Interviewer: The target is a KTSC domain-containing protein from Verrucomicrobiales, and the binder is an antibody Fv.

Target: MNTKQIHQWRASAAINSDASELALQFTDGTQGVFKNLPPMRLAALVAVLESSQRAFVTLDGSNQPWISNAPNAPGE

Starting design: VH: EVQLQQSGAELVRAGSSVKMSCKASGYTFTDFAMNWVKQRPGQGLEWIGYISAYFGSTKYNEKFKGKTTLTVDKSSSTAYMQLRSLTSEDSAVYFCARVLKQPEHTGFAYWGQGTTLTVSS VL: DIQMTQTTSSLSASLGDRVTISCRASQDISNYLNWYQQKPDGTVSLLIYYASKLASGVPSRFSGSGSGTDYSLTISNLEQEDIATYFCQQSRSLPWTFGGGTKLEIK

Co-folded model of the target and the binder:
């Protein structure tokens, strides 16, 4: 399992469509840009990002990345 | 599909600077960072650094800090690498490369053809 | 910095052979290990990522294995086009670092 701390992020959503994106910059300097998120998913992800001063992306043993306000995958 | 087209070979004098380019196509340029790799004959491969095409931020291998400046031009989907104060140690082939997928580094799946730099005295 | 060591710098084998190229990391890299092929013309391509996952379009005669600090690339049924230099690379932590390479020649 690999965890990266988020340094900064930007969320964008179209006013007149479901188009959206979430861009992340990690403290190691790498990036991730995620597009075409359903509006409710983007809102949920932003809520996690806003919930503390530290947020993380964790890659579990599957192919699923997680955003969390703790440095571990869900279920811990 | 995804293609990284680098600028042509350079022959430059020691002490000068050079700026080489890497034009990306086949994907949305801002979705991925661009990495740069140096290869001297007999020295193998060295990661120089990368630049976030989305954020414009850079991360350099400490060995190349001060030698290298990375920039992007989003409108032309082009990344640039400038090398300053050139010496014979800078003579090498330079590659641009993009990772397979994000957020983890899962290998450089796409490589440019390389730009050969020769520094003369 | 994590140092990557390929102790065999060159290797000679016959067509049809099975060859194994080794790579060792100076600390645990948790399978964040990639393999590249550089052809004689200088062209570099990704063969294996995450220790054992085959990159798109790569023949199945290539396979990767290992864990922790010890990793291997195996080429079964060696072909003429496999003349190349093979590099391992860790992507666990910055700076990303490469092994010194193993040059494969066919006798």
């Amino acid at each position: 399992m690999n965890t990266k701390q988020i340094h900064q992020w930007r969320a964008s959503a179209a006013i007149n469509s479901d188009a959206s994106e979430l861009a992340l910059q990690f403290t190691d300097g790498t990036q991730g840009v995620f597009k075409n998120l359903p509006p409710m998913r983007l809102a949920a992800l932003v809520a996690v990002l806003e919930s503390s001063q530290r947020a993380f992306v964790t890659l579990d043993g599957s192919n699923q990345p997680w955003i969390s306000n703790a440095p571990n995958a869900p279920g811990e | 599909e995804v293609q990284l087209q680098q600028s042509g070979a350079e022959l430059v004098r020691a002490g000068s600077s050079v700026k080489m380019s890497c034009k990306a196509s086949g994907y949305t340029f801002t979705d991925f960072a661009m990495n740069w790799v140096k290869q001297r004959p007999g020295q193998g491969l060295e990661w120089i650094g990368y630049i976030s095409a989305y954020f414009g931020s850079t991360k350099y291998n400490e060995k190349f800090k001060g030698k290298t400046t990375l920039t992007v031009d989003k409108s032309s989907s082009t990344a640039y690498m400038q090398l300053r104060s050139l010496t014979s140690e800078d003579s090498a082939v330079y590659f641009c490369a993009r990772v397979l997928k994000q957020p983890e580094h899962t290998g450089f799946a796409y490589w440019g053809q390389g730009t050969t730099l020769t520094v003369s005295s | 910095d994590i140092q990557m060591t390929q102790t065999t710098s060159s290797l000679s084998a016959s067509l049809g052979d099975r060859v194994t190229i080794s790579c060792r990391a100076s600390q645990d890299i948790s399978n964040y290990l990639n393999w590249y092929q550089q052809k004689p013309d200088g062209t570099v391509s990704l063969l294996i990522y995450y220790a054992s996952k085959l990159a798109s379009g790569v023949p199945s005669r290539f396979s990767g294995s290992g864990s922790g600090t010890d990793y291997s690339l195996t080429i079964s049924n060696l072909e003429q086009e496999d003349i190349a230099t093979y590099f391992c690379q860790q992507s666990r932590s910055l700076p990303w670092t490469f092994g010194g390479g193993t040059k494969l020649e066919i006798k």

What is the site like?

Designer: It is mostly strands, mixing hydrophobic residues such as A23, F26 and F34 with polar and charged ones such as R10, E21, Q31 and K35. All structures and outcomes here are computed, not measured. Binder residues carry H: or L: for the heavy or light chain, target residues have no prefix, and numbering is sequential along each chain. Each variant is compared with the template, the best design so far.

Interviewer: What does H:A53F do to affinity?

Designer: It greatly reduces predicted affinity. This CDR-H2 alanine hydrogen-bonds to Q31 through its backbone. A bulky ring may not fit so close to the target, though the variant has no reliable pose to confirm that.

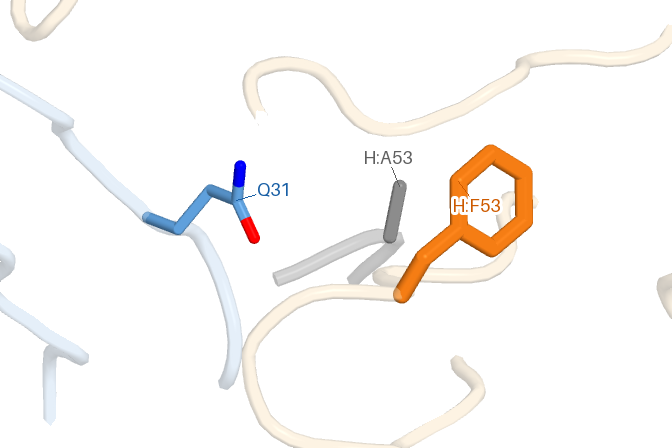
H:A53F near Q31, with the old side chain gray, the new one orange and the target blue. These views use one predicted model apiece and draw its polar contacts as dashes; only those that persist from model to model count as bonds in the text.

Interviewer: Is the H:Y54L variant a stronger binder than the template?

Designer: No, it is predicted to be weaker. The CDR-H2 tyrosine lies against R10, E21, A23 and V33 and hydrogen-bonds to E21. Leucine's placement is uncertain, but it lacks both the flat ring and the hydroxyl that seem to suit this partly charged patch.

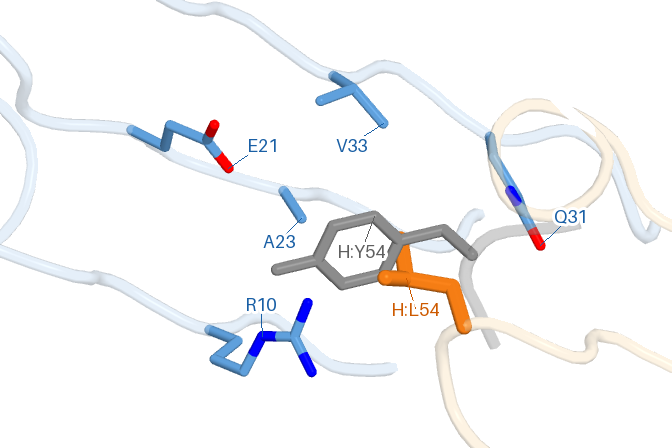
H:Y54L with R10, E21, A23, Q31 and V33.

Interviewer: Is binding diminished in the H:D31S variant?

Designer: Yes, predicted binding is diminished. The CDR-H1 aspartate forms a salt bridge with K35. No dependable structure emerges for the variant, but neutral serine cannot pair charges, which likely explains the loss.

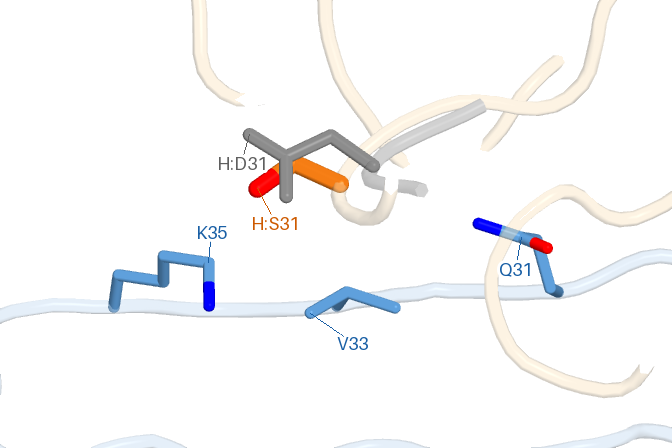
H:D31S with Q31, V33 and K35.

Interviewer: How does H:D31H change affinity?

Designer: It lowers computed affinity sharply. Histidine also gives up the negative charge facing K35, and its bulk might disturb this position's backbone hydrogen bond to Q31. Its actual contacts remain unresolved.

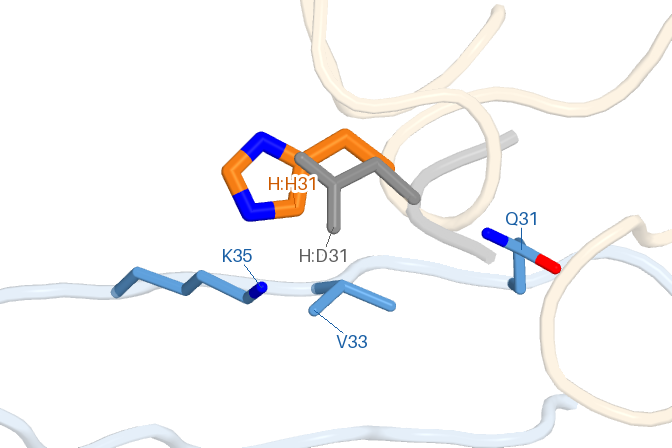
H:D31H beside Q31, V33 and K35.

Interviewer: Is the variant combining H:Y54E and H:F55Y a tighter or a looser binder?

Designer: Much looser in the prediction, with no trustworthy pose. Glutamate replaces a ring with a negative charge near E21. Next door, H:F55 rests on Q8, A23, L24 and Q25, where an added hydroxyl may be hard to accommodate. Either edit, or both, could be responsible.

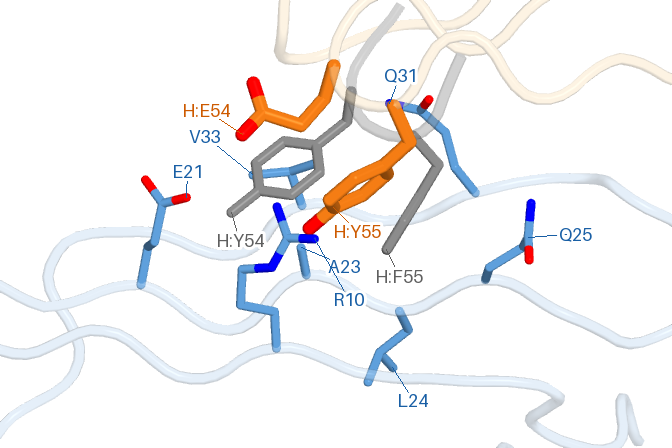
H:Y54E and H:F55Y laid onto the template's pose, near R10, E21, A23, L24 and Q25.

Interviewer: What happens when the binder carries H:E104Y?

Designer: Predicted binding stays about level, so the template is unchanged. This CDR-H3 glutamate leans on L59. Tyrosine keeps that contact, reaches N2, K4 and V57, and hydrogen-bonds to the backbones of N2 and V57. The contacts don't explain why this brings no gain.

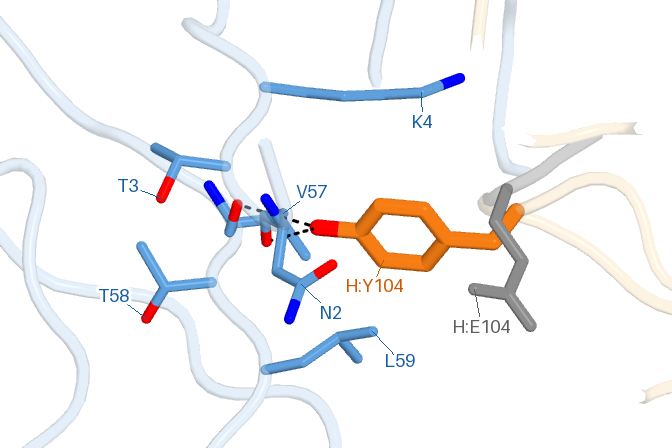
H:E104Y with N2, K4, V57 and L59.

Interviewer: What does H:F55R do to affinity?

Designer: It reduces modelled affinity severely. Phenylalanine covers the patch around A23 and L24, which presumably suits a flat, nonpolar ring better than a flexible, charged chain. The arginine variant cannot be placed with confidence.

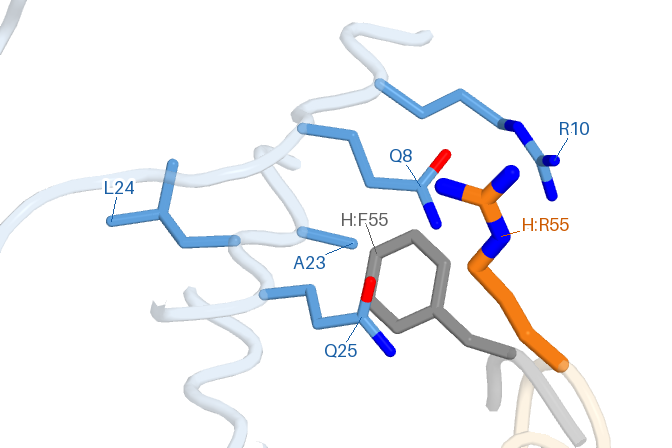
H:F55R laid onto the template's pose, near Q8, R10, A23, L24 and Q25.

Interviewer: Is the H:Y54D variant a stronger binder?

Designer: No, it is expected to be far weaker, and its pose is uncertain. Aspartate is probably too short to replace the tyrosine's packing and may repel E21. Since leucine also falls short, the aromatic ring and its hydroxyl look valuable.

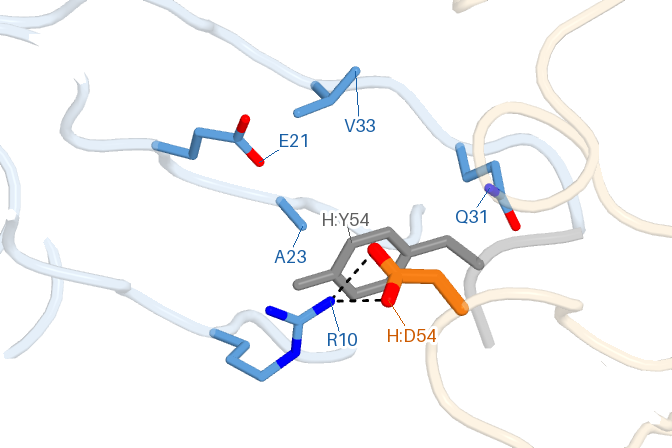
H:Y54D with R10, E21, A23, Q31 and V33.

Interviewer: Is binding diminished with H:S57T and H:P103L together?

Designer: No, predicted binding is enhanced, and both edits enter the template. In CDR-H2, threonine keeps serine's hydrogen bond to Q25. In CDR-H3, proline contacts F26, F34, V57 and L59. Leucine retains the two phenylalanines, trades the others for P65, and adds a backbone-to-backbone hydrogen bond with Q31.

Elsewhere, H:F55 reaches W9 and H:Q102 bonds to the V33 backbone, while H:Y50 loses its contact with T30 and H:A53 its bond to Q31. Leucine may fit the hydrophobic patch better, and it frees a backbone NH that proline lacks, but neither edit can be credited alone.

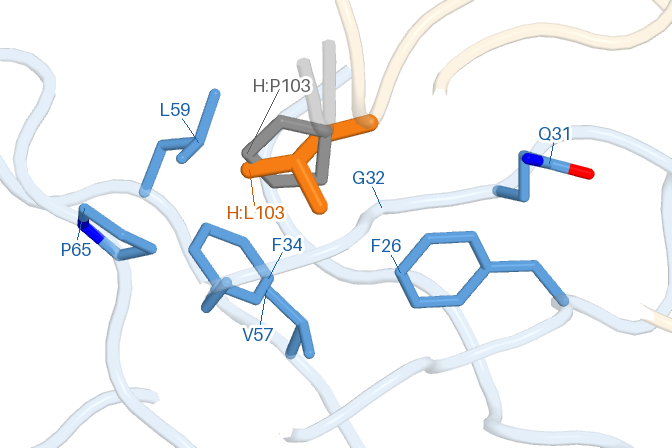
H:P103L with F26, Q31, F34, V57, L59 and P65.

Interviewer: How does H:T28D change affinity?

Designer: It raises predicted affinity and is carried forward. Threonine in CDR-H1 only grazes K35, whereas aspartate forms a salt bridge with it. Giving that lysine another acidic partner alongside H:D31 is the likely benefit.

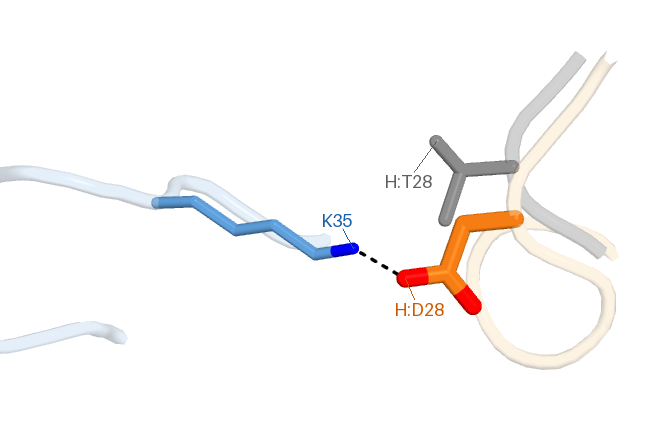
H:T28D beside K35.

Interviewer: Relative to this template, is the variant with H:S52R and H:E104I tighter or looser?

Designer: Far looser, as modelled, with no clear binding arrangement. The small CDR-H2 serine hydrogen-bonds to Q31, and arginine could crowd that spot. H:E104 now only skims the target and tolerates tyrosine in the starting design, so I suspect the arginine, but the two effects aren't separated.

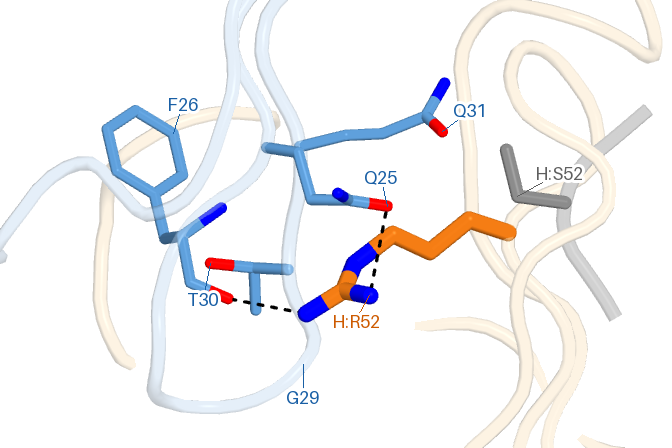
H:S52R with Q25, F26, G29, T30 and Q31.

Interviewer: What happens to binding with L:W96K?

Designer: Computed binding improves, and the edit joins the template. By now this CDR-L3 tryptophan makes only glancing contact with D28 and T30, as does the lysine. The shifts are in the heavy chain: H:V99 meets T30, and H:Q102 leaves V33 for Q31 and a backbone hydrogen bond to K4, while H:Y50 loses its bond to G29. Lysine might let CDR-H3 resettle or attract D28 from a distance, but its own contacts don't explain the gain.

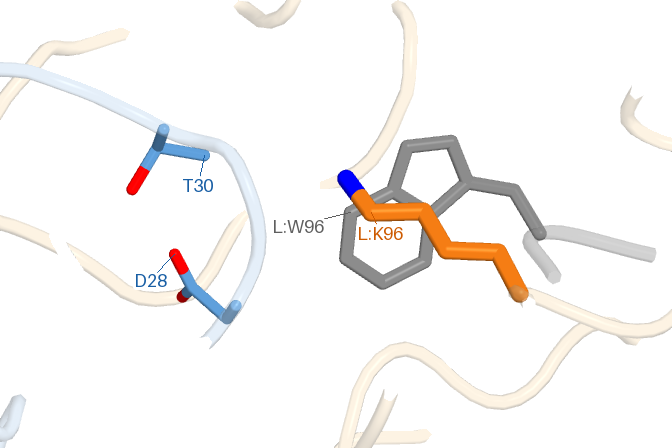
L:W96K near D28 and T30.

Interviewer: What does H:L103G do to affinity?

Designer: It cuts predicted affinity drastically. Leucine nestles against F26, F34 and P65. Glycine has no side chain to fill that space and may also loosen the loop, though no reliable pose shows this.

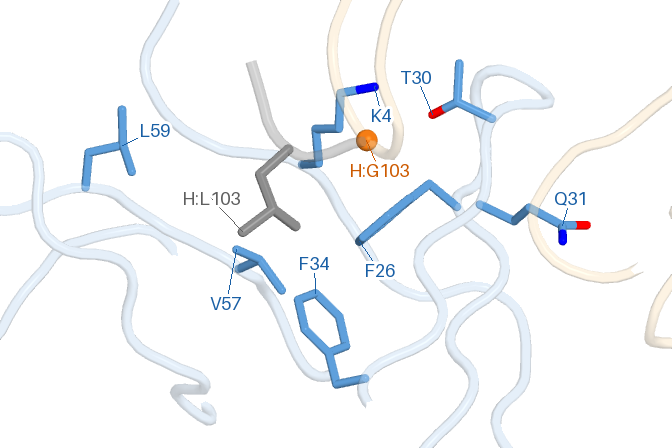
H:L103G with K4, F26, F34, V57 and L59.

Interviewer: Is the H:F55L variant stronger than the template?

Designer: No, it is predicted to be much weaker. Phenylalanine spans Q8, W9, R10, A23, L24 and Q25, while leucine keeps only R10. H:Y54 also loses a backbone hydrogen bond to R10, and new bonds from H:Y50 to Q25 and H:Q102 to V33 don't compensate. Hydrophobicity alone seems insufficient without the ring's breadth.

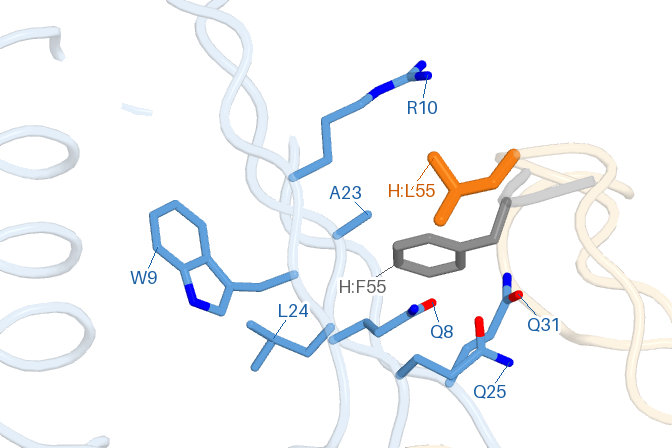
H:F55L with Q8, W9, R10, A23, L24 and Q25.

Interviewer: Is binding diminished in the H:A33T variant?

Designer: No, modelled binding is enhanced, and the edit is kept. This CDR-H1 alanine hardly reaches G29 and Q31. Threonine hydrogen-bonds to the G29 backbone and sits against Q31, apparently filling a small gap with a useful hydroxyl.

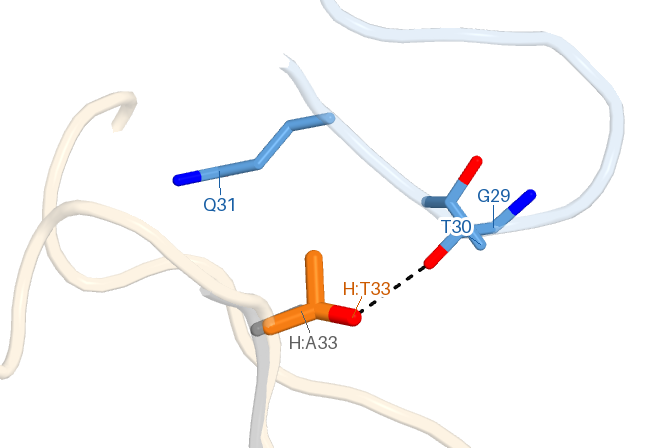
H:A33T with G29, T30 and Q31.

Interviewer: Which design is best overall?

Designer: The one carrying H:T28D, H:A33T, H:S57T, H:P103L and L:W96K. It is predicted to bind far better than the starting design, with a confidently modelled interface.

Final design: VH: EVQLQQSGAELVRAGSSVKMSCKASGYDFTDFTMNWVKQRPGQGLEWIGYISAYFGTTKYNEKFKGKTTLTVDKSSSTAYMQLRSLTSEDSAVYFCARVLKQLEHTGFAYWGQGTTLTVSS VL: DIQMTQTTSSLSASLGDRVTISCRASQDISNYLNWYQQKPDGTVSLLIYYASKLASGVPSRFSGSGSGTDYSLTISNLEQEDIATYFCQQSRSLPKTFGGGTKLEIK

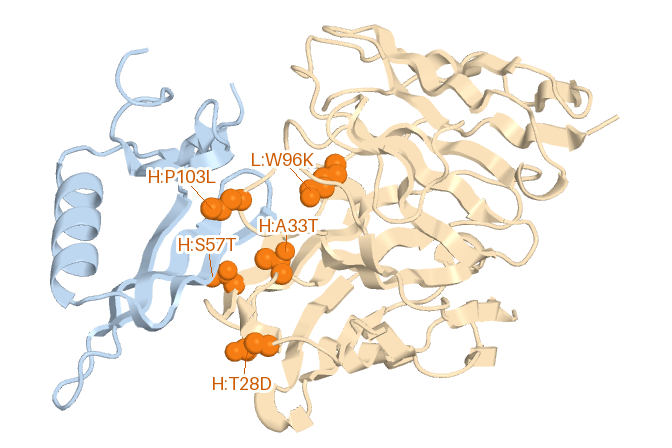
The whole final complex, with the target pale blue, the binder pale orange and the changed side chains as orange spheres.

Interviewer: So what does this target want from a binder?

Designer: The predictions favor aromatic rings in CDR-H2, with H:Y54 against R10 and E21 and H:F55 across the patch around A23 and L24. They favor a hydrophobic side chain, as in H:L103, against F26 and F34, and the acidic H:D28 and H:D31 beside K35. Small hydroxyl residues suit the polar contacts: H:T33 for the G29 backbone, H:S52 for Q31 and H:T57 for Q25. L:K96 is preferred to tryptophan, for unclear reasons.

They argue against swapping either ring for leucine or a charged residue, removing the charge of H:D31, or stripping away the H:L103 side chain. Bulk is also best avoided close to Q31, at H:A53 and possibly H:S52.